# Minibinder design review: Protein EXORDIUM-like 6

The target is Protein EXORDIUM-like 6, from rosids.

Target sequence: MKLKEAASVLKKKKKNKKKKKKKKNKKKKKKKKKKKKKLLEHQPPDWEATAMASLSIRLLALSLSVTALFTYSSGHGHTYDPYNDKARMIHHGGPMLNGTVKLAIMWYGNCGKEIKNTMRNFIKSLTVPGKAKLQPQVTCWWKVVESYQSMIPDAKPGKSPKIKVKVVKQSGEKTYKYGKVLTLQGHIPELIEHVTKGDTELLPVIVAARDVSIQGICNGKCADHLLTEDPHPRPYIIVGNPETECPGECGWPFFPADTGPKGPVLKPPSGNMAADAMVVAFAGALVDAITNPMNDALYHSNKAKELGPATVCKGIFGRGAAPGNPGEVLTDPKTGGNFNAYGNKNKKFLLPAIWNPKTKSCWTV

Starting minibinder: SRELESLRDEYEELKEIQEIFKEPFDVLQDPEFREALFEKYGLDVDDPEGSMKKIEGYVKRQERMIERFQ

Modelled complex:
Amino acid sequence: MKLKEAASVLKKKKKNKKKKKKKKNKKKKKKKKKKKKKLLEHQPPDWEATAMASLSIRLLALSLSVTALFTYSSGHGHTYDPYNDKARMIHHGGPMLNGTVKLAIMWYGNCGKEIKNTMRNFIKSLTVPGKAKLQPQVTCWWKVVESYQSMIPDAKPGKSPKIKVKVVKQSGEKTYKYGKVLTLQGHIPELIEHVTKGDTELLPVIVAARDVSIQGICNGKCADHLLTEDPHPRPYIIVGNPETECPGECGWPFFPADTGPKGPVLKPPSGNMAADAMVVAFAGALVDAITNPMNDALYHSNKAKELGPATVCKGIFGRGAAPGNPGEVLTDPKTGGNFNAYGNKNKKFLLPAIWNPKTKSCWTV
Amino acid sequence: SRELESLRDEYEELKEIQEIFKEPFDVLQDPEFREALFEKYGLDVDDPEGSMKKIEGYVKRQERMIERFQ
């Protein structure tokens, strides 16, 4: 993606500003600076954290504004629309996870029994269906995820390999050792080490309690898959709790949205808004983590490396979905809970749509 | 601390996005920039009123997060 690249470009540009001061030195080579070579020689603010951790939108905007003046960019197209557009998922050469995916879950803060049980039962439901007569099943949703393995360049023709997701380690941190705000560079690596004990074959999952904020959550993302920095980056997942911090963004569709068209608000299938919303968010992040763990495997375009097969379908849960409307889903006649899949012990879940390789569009279970 | 500065950098980024939506730049028409805004913050430049409301909420939430971190 472009945010990280734009930061590099802006870092180089600040070097050129230093060279423009050398203009007092009567050197005429300035033209080279203003044309071409690397018009994009920008320097980000003199900050390691900014340069290392994330791409600045400001830096990206400055770089693109210079280019736009040159290109007369009136011909730029419209943003990808998951409701109406087809997505072209492309395998970009990096690894995808398969076989047994071993989770190590860190429950940070007092997450509560109901959230823990709902999330663990969802994970179990990826391999253990409910009664056969109940349809659709979480296992059917997971088979589409397994089918993405056929998109690996050297994939053998035939049946997609199974992907088993197992929780092999869990730890709780109920003392709030790092406070109630977790930073991606300062706190998350410590929690990963705590729950994995250095075992790099585990996929860490950091789950926040209702009173914990995770950096990057609630500002457009409700869960995410990320990489640690160090010289050996490793993938991990973070899951926010939307009960108090951002229910109007991350509790939807089980809570009224803060913005956008008004539409139906669903009843949580477990009865717990936060638990069921966290399953929705985690399910999407898990799909994207399995298919794009190092940000160089399966994603929508050459430019936005984090638009994986779940992210490109964000907001869609049933047929006829539209902005503010999750689409047609089932209703539990006993509880009124809204769901679209059955899982282990006949529990009901709402699952997000995921990209369908055959139609190249979002598919609901 | 590095962590505090990282949170403040994200706050400043959100403030800059807020200003970009108030003053239409050609950059909002660039597909790369539009995809980055959608990917990182869930912003749809074709819905500027909705995007401005989201940005306002993000700014306030980031301010609270910084206060709670301290």

All structures and binding changes described here are computed predictions, not laboratory measurements.

## Helix 3 and the target's Cys218 loop

Trial 1 makes Lys54→His/Arg61→Tyr in binder helix 3, and predicted binding is far weaker than for the starting design. Originally, Lys54 rests against target Thr259. Arg61 hydrogen-bonds to the target's Cys218 backbone and Asn219, lies against its Cys218 and Glu245, and forms a salt bridge with its Glu249. Tyrosine cannot supply a positive charge to this acidic patch, which may explain the loss, but the variant has no reliable placement and either substitution could be responsible.

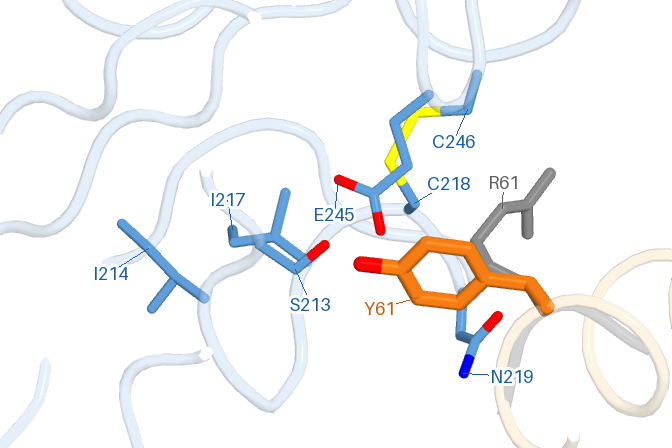
Arg61→Tyr overlaid on the earlier pose, with the old side chain in gray, the new one in orange, and target residues including Cys218, Asn219 and Glu245 in blue. In every panel, a dashed line is a polar contact in that particular model; only those that persist from model to model count as bonds in the text.

Trial 2, Ile17→Trp/Arg61→Leu, is predicted to bind far worse than the starting design, which remains the current lead. Ile17, in helix 1, has no consistent contact with the target, and the variant's binding position is uncertain. Leucine can make neither the hydrogen bonds nor the salt bridge of Arg61, making it the likelier cause, although the bulky tryptophan may contribute.

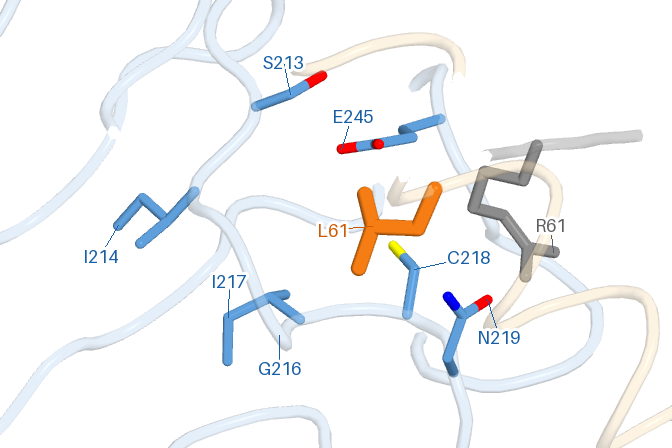
Arg61→Leu overlaid on the earlier pose, near target Ile217, Cys218, Asn219 and Glu245.

## Helix 2 and the target loops around Thr79 and Glu306

In trial 3, Glu13→Asp/Glu39→Asp underperforms the current lead in silico and is dropped. Binder position 13 has no stable partner with either residue. Glu39, in helix 2, forms a salt bridge with target Lys221 and touches target Leu307 and the similarly charged Glu306, whereas Asp39 rests against target Ala304. The shorter side chain may no longer reach the lysine. The binder also shifts, bringing its Tyr58 against target Cys218 and costing its Glu10 the packing with target Gln215.

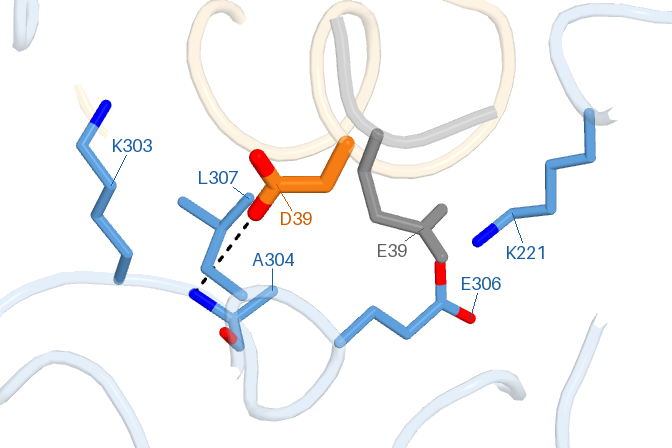
Glu39→Asp with target Lys221, Ala304, Glu306 and Leu307.

Trial 4 makes Glu35→Asp/Phe38→Gln in helix 2, and the pair is predicted to strengthen binding. Glu35 hydrogen-bonds to target Ser301 and contacts Ala304, while Asp35 only grazes target residues 303 to 305. Phe38 lies against target Leu307, but Gln38 meets target Thr79 and Tyr80 and hydrogen-bonds to the Tyr80 backbone.

As the binder shifts, its Asp44 gains a hydrogen bond to target Thr79, its Tyr58 packs against target Gly220, and its Glu39 loses the salt bridge. An amide suits exposed loop backbone, so the new attachment plausibly explains the gain, though neither substitution is tested alone. This design becomes the current lead.

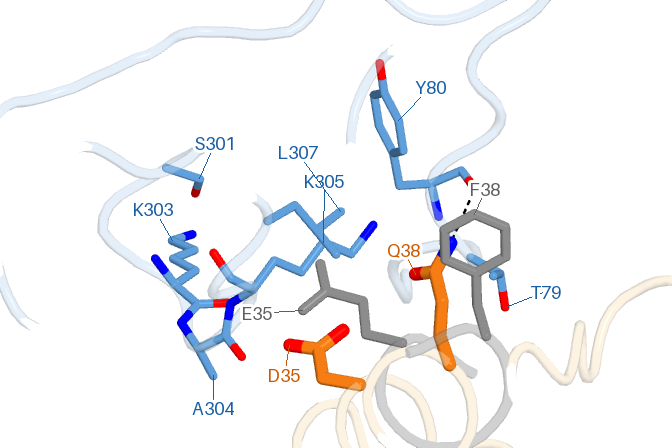
Glu35→Asp/Phe38→Gln with target Thr79, Tyr80, Ser301, Ala304 and Leu307.

## Helices 1 and 3 around the target's Val181

Trial 5 adds Leu7→Phe/Asp9→Glu in helix 1, a change that is expected to hurt binding. Phe7 keeps the leucine's contacts with target Thr183 and Gln215 and also reaches Val181, while binder position 9 stays unengaged. The binder moves, gaining some packing elsewhere but losing that of its Arg61 against target Glu245. The larger ring may displace the helices, although the contacts do not clearly explain the result. Neither substitution is kept.

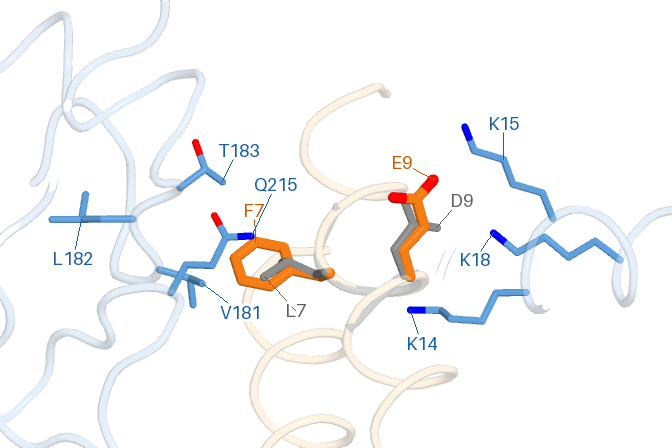
Leu7→Phe/Asp9→Glu with the old binder overlaid on the new pose, showing target residues including Lys14, Val181, Thr183 and Gln215.

With Gln38→Lys/Met65→Ile in trial 6, predicted binding is far weaker, and the current lead stands. No dependable bound arrangement emerges. Lysine replaces the amide that bonds to the target's Tyr80 backbone with a longer, charged group. In helix 3, Met65 lies across target Val181 and Ser213, where the shorter, branched isoleucine may fit less well. The two effects cannot be separated.

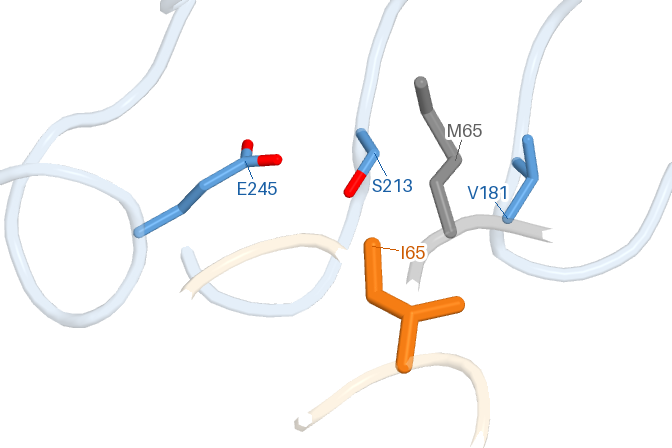
Met65→Ile overlaid on the earlier pose, with target Val181, Ser213 and Glu245.

## Helix 3 along target residues 211 to 220

Trial 7, Asp30→Trp/Arg61→Leu, underperforms in silico by a wide margin and is discarded. In the current lead, Arg61 hydrogen-bonds to the target's Ile217 backbone and Asn219, and its salt bridge is with target Glu245. Leu61 still packs against target Cys218 and Glu245 but makes none of those polar interactions, suggesting that filling the space is insufficient. The binder's loop residue Asp30 only brushes target Ser63 and Leu64, and Trp30 finds no lasting partner. The accompanying shift also loosens the hold of binder Arg34 and Asp44 on target Thr79.

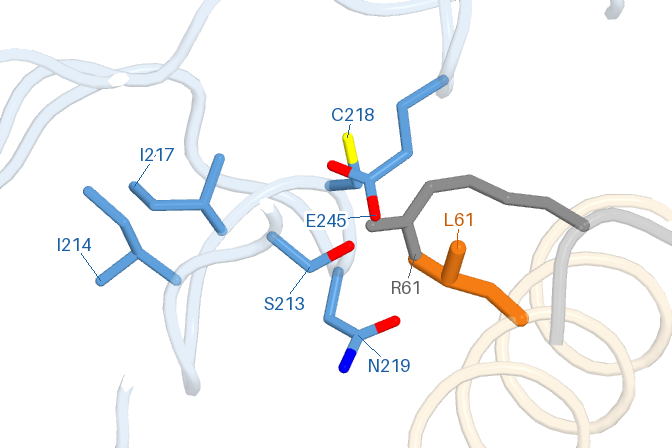
Arg61→Leu with target Ile217, Cys218, Asn219 and Glu245.

Trial 8 introduces Glu10→Leu/Tyr58→Lys and is predicted to weaken binding sharply, so the current lead is unchanged. Glu10, in helix 1, hydrogen-bonds to target Gln215. Tyr58, in helix 3, covers target Asn219 and Gly220 and bonds to the Gly220 backbone. Leucine has no polar side-chain group and lysine has no flat ring, so both helices may lose support, but the variant's placement is too uncertain to confirm this.

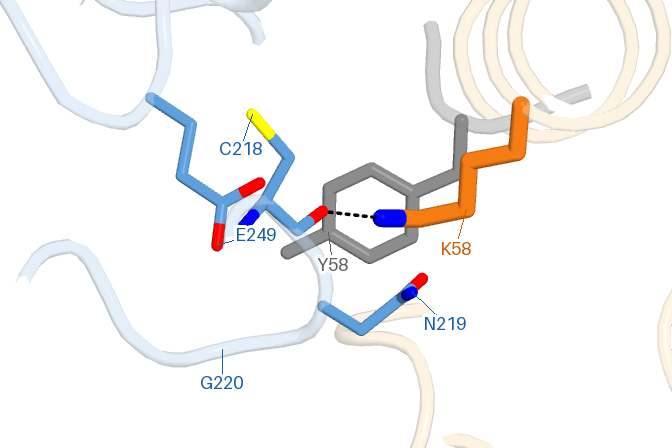
Tyr58→Lys with target Cys218, Asn219, Gly220 and Glu249.

In trial 9, Arg61→Val/Arg68→Tyr is predicted to bind far worse and is not retained. Arg68, near the end of helix 3, hydrogen-bonds to the target's Asp211 backbone and Ser213. The variant has no trustworthy pose, but removing long, positively charged donors from both sites probably strips helix 3 of much of its polar attachment.

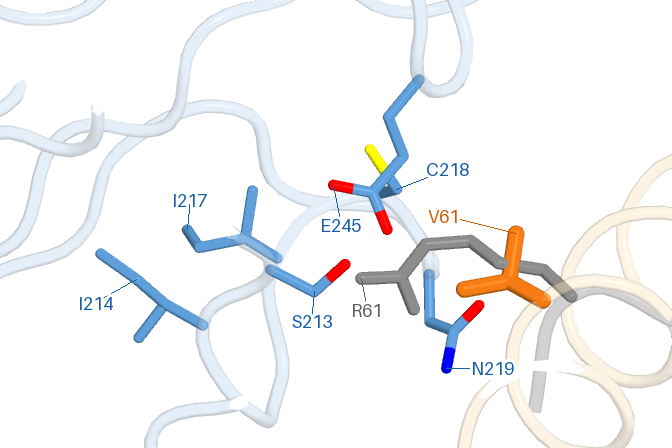
Arg61→Val overlaid on the earlier pose, near target Ser213, Cys218, Asn219 and Glu245.

Trial 10 changes neighbouring residues, Arg61→His/Gln62→Tyr, and is expected to hurt binding severely. Both original side chains hydrogen-bond to target Asn219. Histidine is shorter than arginine and mostly neutral, and tyrosine is much bulkier than glutamine, so they may fail to reproduce that network. Their contacts cannot be assigned reliably, and the current lead stays.

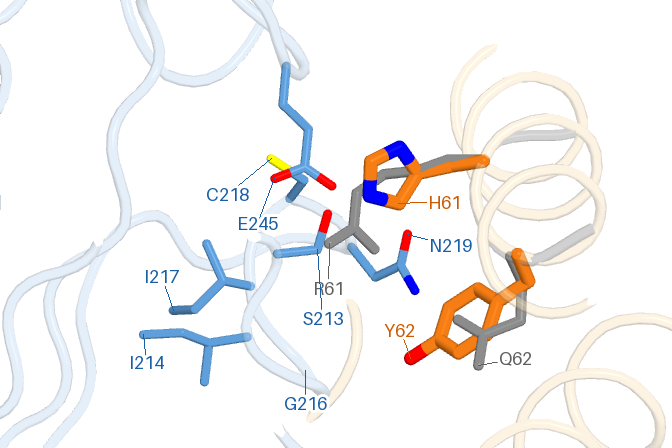
Arg61→His/Gln62→Tyr overlaid on the earlier pose, with target Ile217, Cys218, Asn219 and Glu245.

## Acidic positions on helices 1 and 2

Trial 11, Glu16→Leu/Glu39→Tyr, leaves predicted binding essentially unchanged and is not adopted. Leu16 gives up the glutamate's salt bridge with target Arg58. Tyr39 removes a negative charge from beside target Glu306, packs against that residue and hydrogen-bonds to target Lys221. In the shifted pose, binder Arg34 trades packing for a hydrogen bond at target Thr79. A gain at position 39 may offset a loss at position 16, or both may matter little.

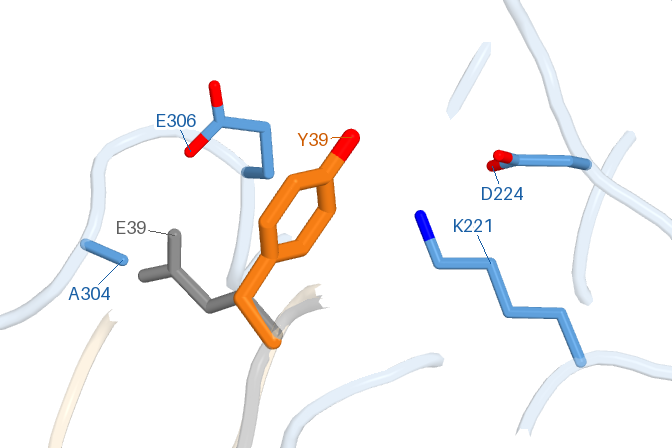
Glu39→Tyr with the old binder overlaid on the new pose, beside target Lys221, Asp224, Ala304 and Glu306.

Trial 12 makes Ser6→Gln/Glu16→Asp in helix 1, and predicted binding is weaker than for the current lead. The hydrogen bond from position 6 moves from target Gln215 to Gln185, and the salt bridge from position 16 moves from target Arg58 to Lys11. The binder gains contacts with the target's N-terminal helix, but its Glu10 and Tyr58 lose packing against target Gln215 and Gly220, respectively. The new contacts appear not to compensate, and the pair is dropped.

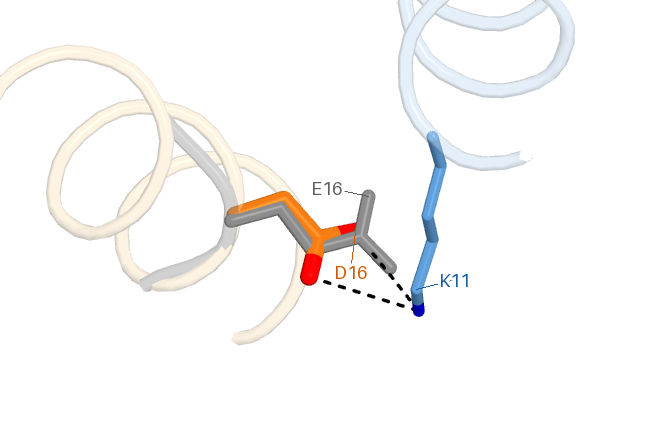
Glu16→Asp with the old binder overlaid on the new pose, beside target Lys11.

## Helix 3 and the acidic patch around the target's Glu245

In trial 13, Glu39→His/Arg61→Trp greatly underperforms the current lead in silico and is set aside. Histidine should relieve the repulsion between binder Glu39 and target Glu306, but tryptophan puts a rigid, neutral ring where Arg61 pairs with target Glu245. The variant cannot be placed with confidence, so suspicion falls on position 61 mainly because of the earlier trials.

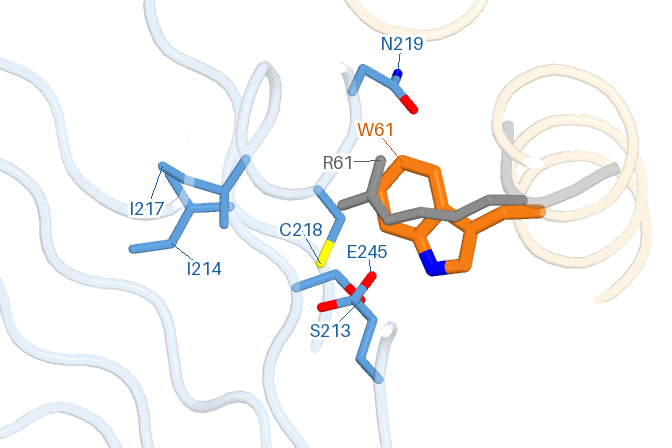
Arg61→Trp overlaid on the earlier pose, with target Ile217, Cys218, Asn219 and Glu245.

Trial 14, Glu23→Val/Arg61→Met, is predicted to weaken binding greatly and is not kept. Glu23 sits in a binder loop with no persistent target contact, and the variant's pose is unresolved. Methionine offers much of arginine's length and flexibility without its charge or hydrogen-bond donors, which suggests that the guanidinium group is what this site favors.

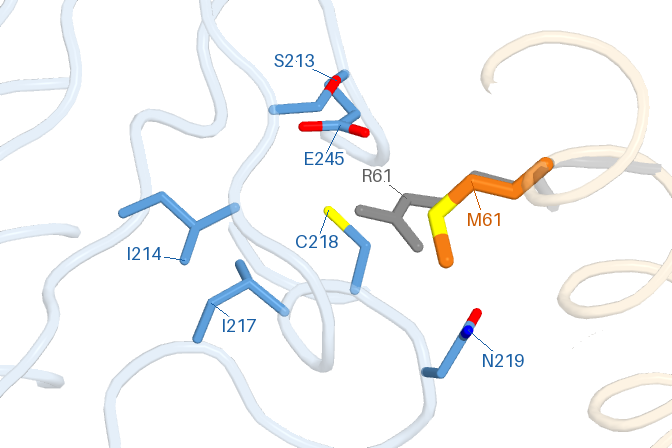
Arg61→Met overlaid on the earlier pose, with target Ile217, Cys218, Asn219 and Glu245.

Trial 15 makes Gly57→Ile/Arg68→Lys in helix 3 and outperforms the current lead in silico. Gly57 has no regular partner, whereas Ile57 reaches target Asp258; replacing glycine may also steady the helix. Lys68 preserves the arginine's hydrogen bonds to the target's Asp211 backbone and Ser213, adds packing against its Lys180 and Val181, and forms a salt bridge with its Glu245.

In the adjusted pose, binder Arg61 pairs with target Asp258 and Glu249, and binder Glu39 regains its salt bridge to target Lys221. Some packing is lost at target Cys218, Gly220 and Thr259. Fuller charge pairing is a plausible reason for the gain, but the credit belongs to the substitutions jointly, and both are kept.

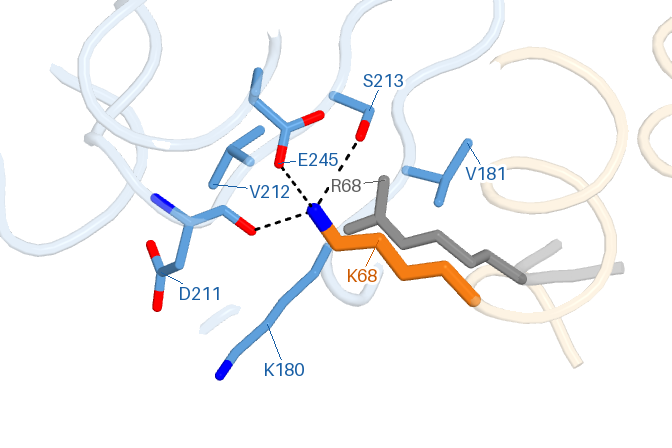
Arg68→Lys with target Lys180, Val181, Asp211, Ser213 and Glu245.

## The whole interface

The best design overall comes from trial 15 and carries Glu35→Asp/Phe38→Gln/Gly57→Ile/Arg68→Lys. It is predicted to bind far better than the starting design, and its interface is modelled with confidence.

Final sequence: SRELESLRDEYEELKEIQEIFKEPFDVLQDPEFRDALQEKYGLDVDDPEGSMKKIEIYVKRQERMIEKFQ

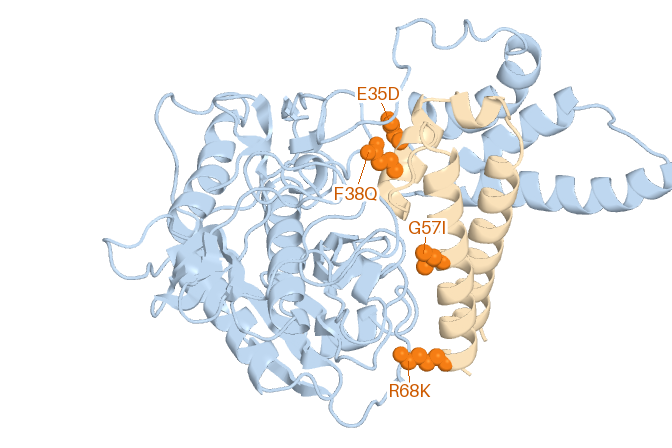
The final complex, with the target in pale blue, the binder in pale orange and the side chains that differ from the start as orange spheres.

The predictions most consistently favor arginine at binder position 61, where it can donate hydrogen bonds to the target's Cys218 loop and pair with nearby acidic residues. Every variant with an aromatic, aliphatic, histidine or methionine replacement is predicted to bind far worse, although each carries a second substitution. Along the same helix, the favored arrangement combines Ile57 with Lys68 and retains Tyr58, Gln62 and Met65, whose individual contributions are untested.

On helix 2, the predictions favor Asp35 together with Gln38, whose neutral amide meets the target's Tyr80 backbone. Binder position 39 appears to accept glutamate or tyrosine, both long enough to reach target Lys221. On helix 1, the preferred set around target Gln215 is a small polar Ser6, a medium-sized hydrophobic Leu7 and a hydrogen-bonding Glu10.

The predictions argue against removing the charge at position 61 and, more tentatively, against shortening position 39 or enlarging positions 6 and 7. Added contacts alone are a poor guide, because predicted binding can weaken when the binder shifts to make them.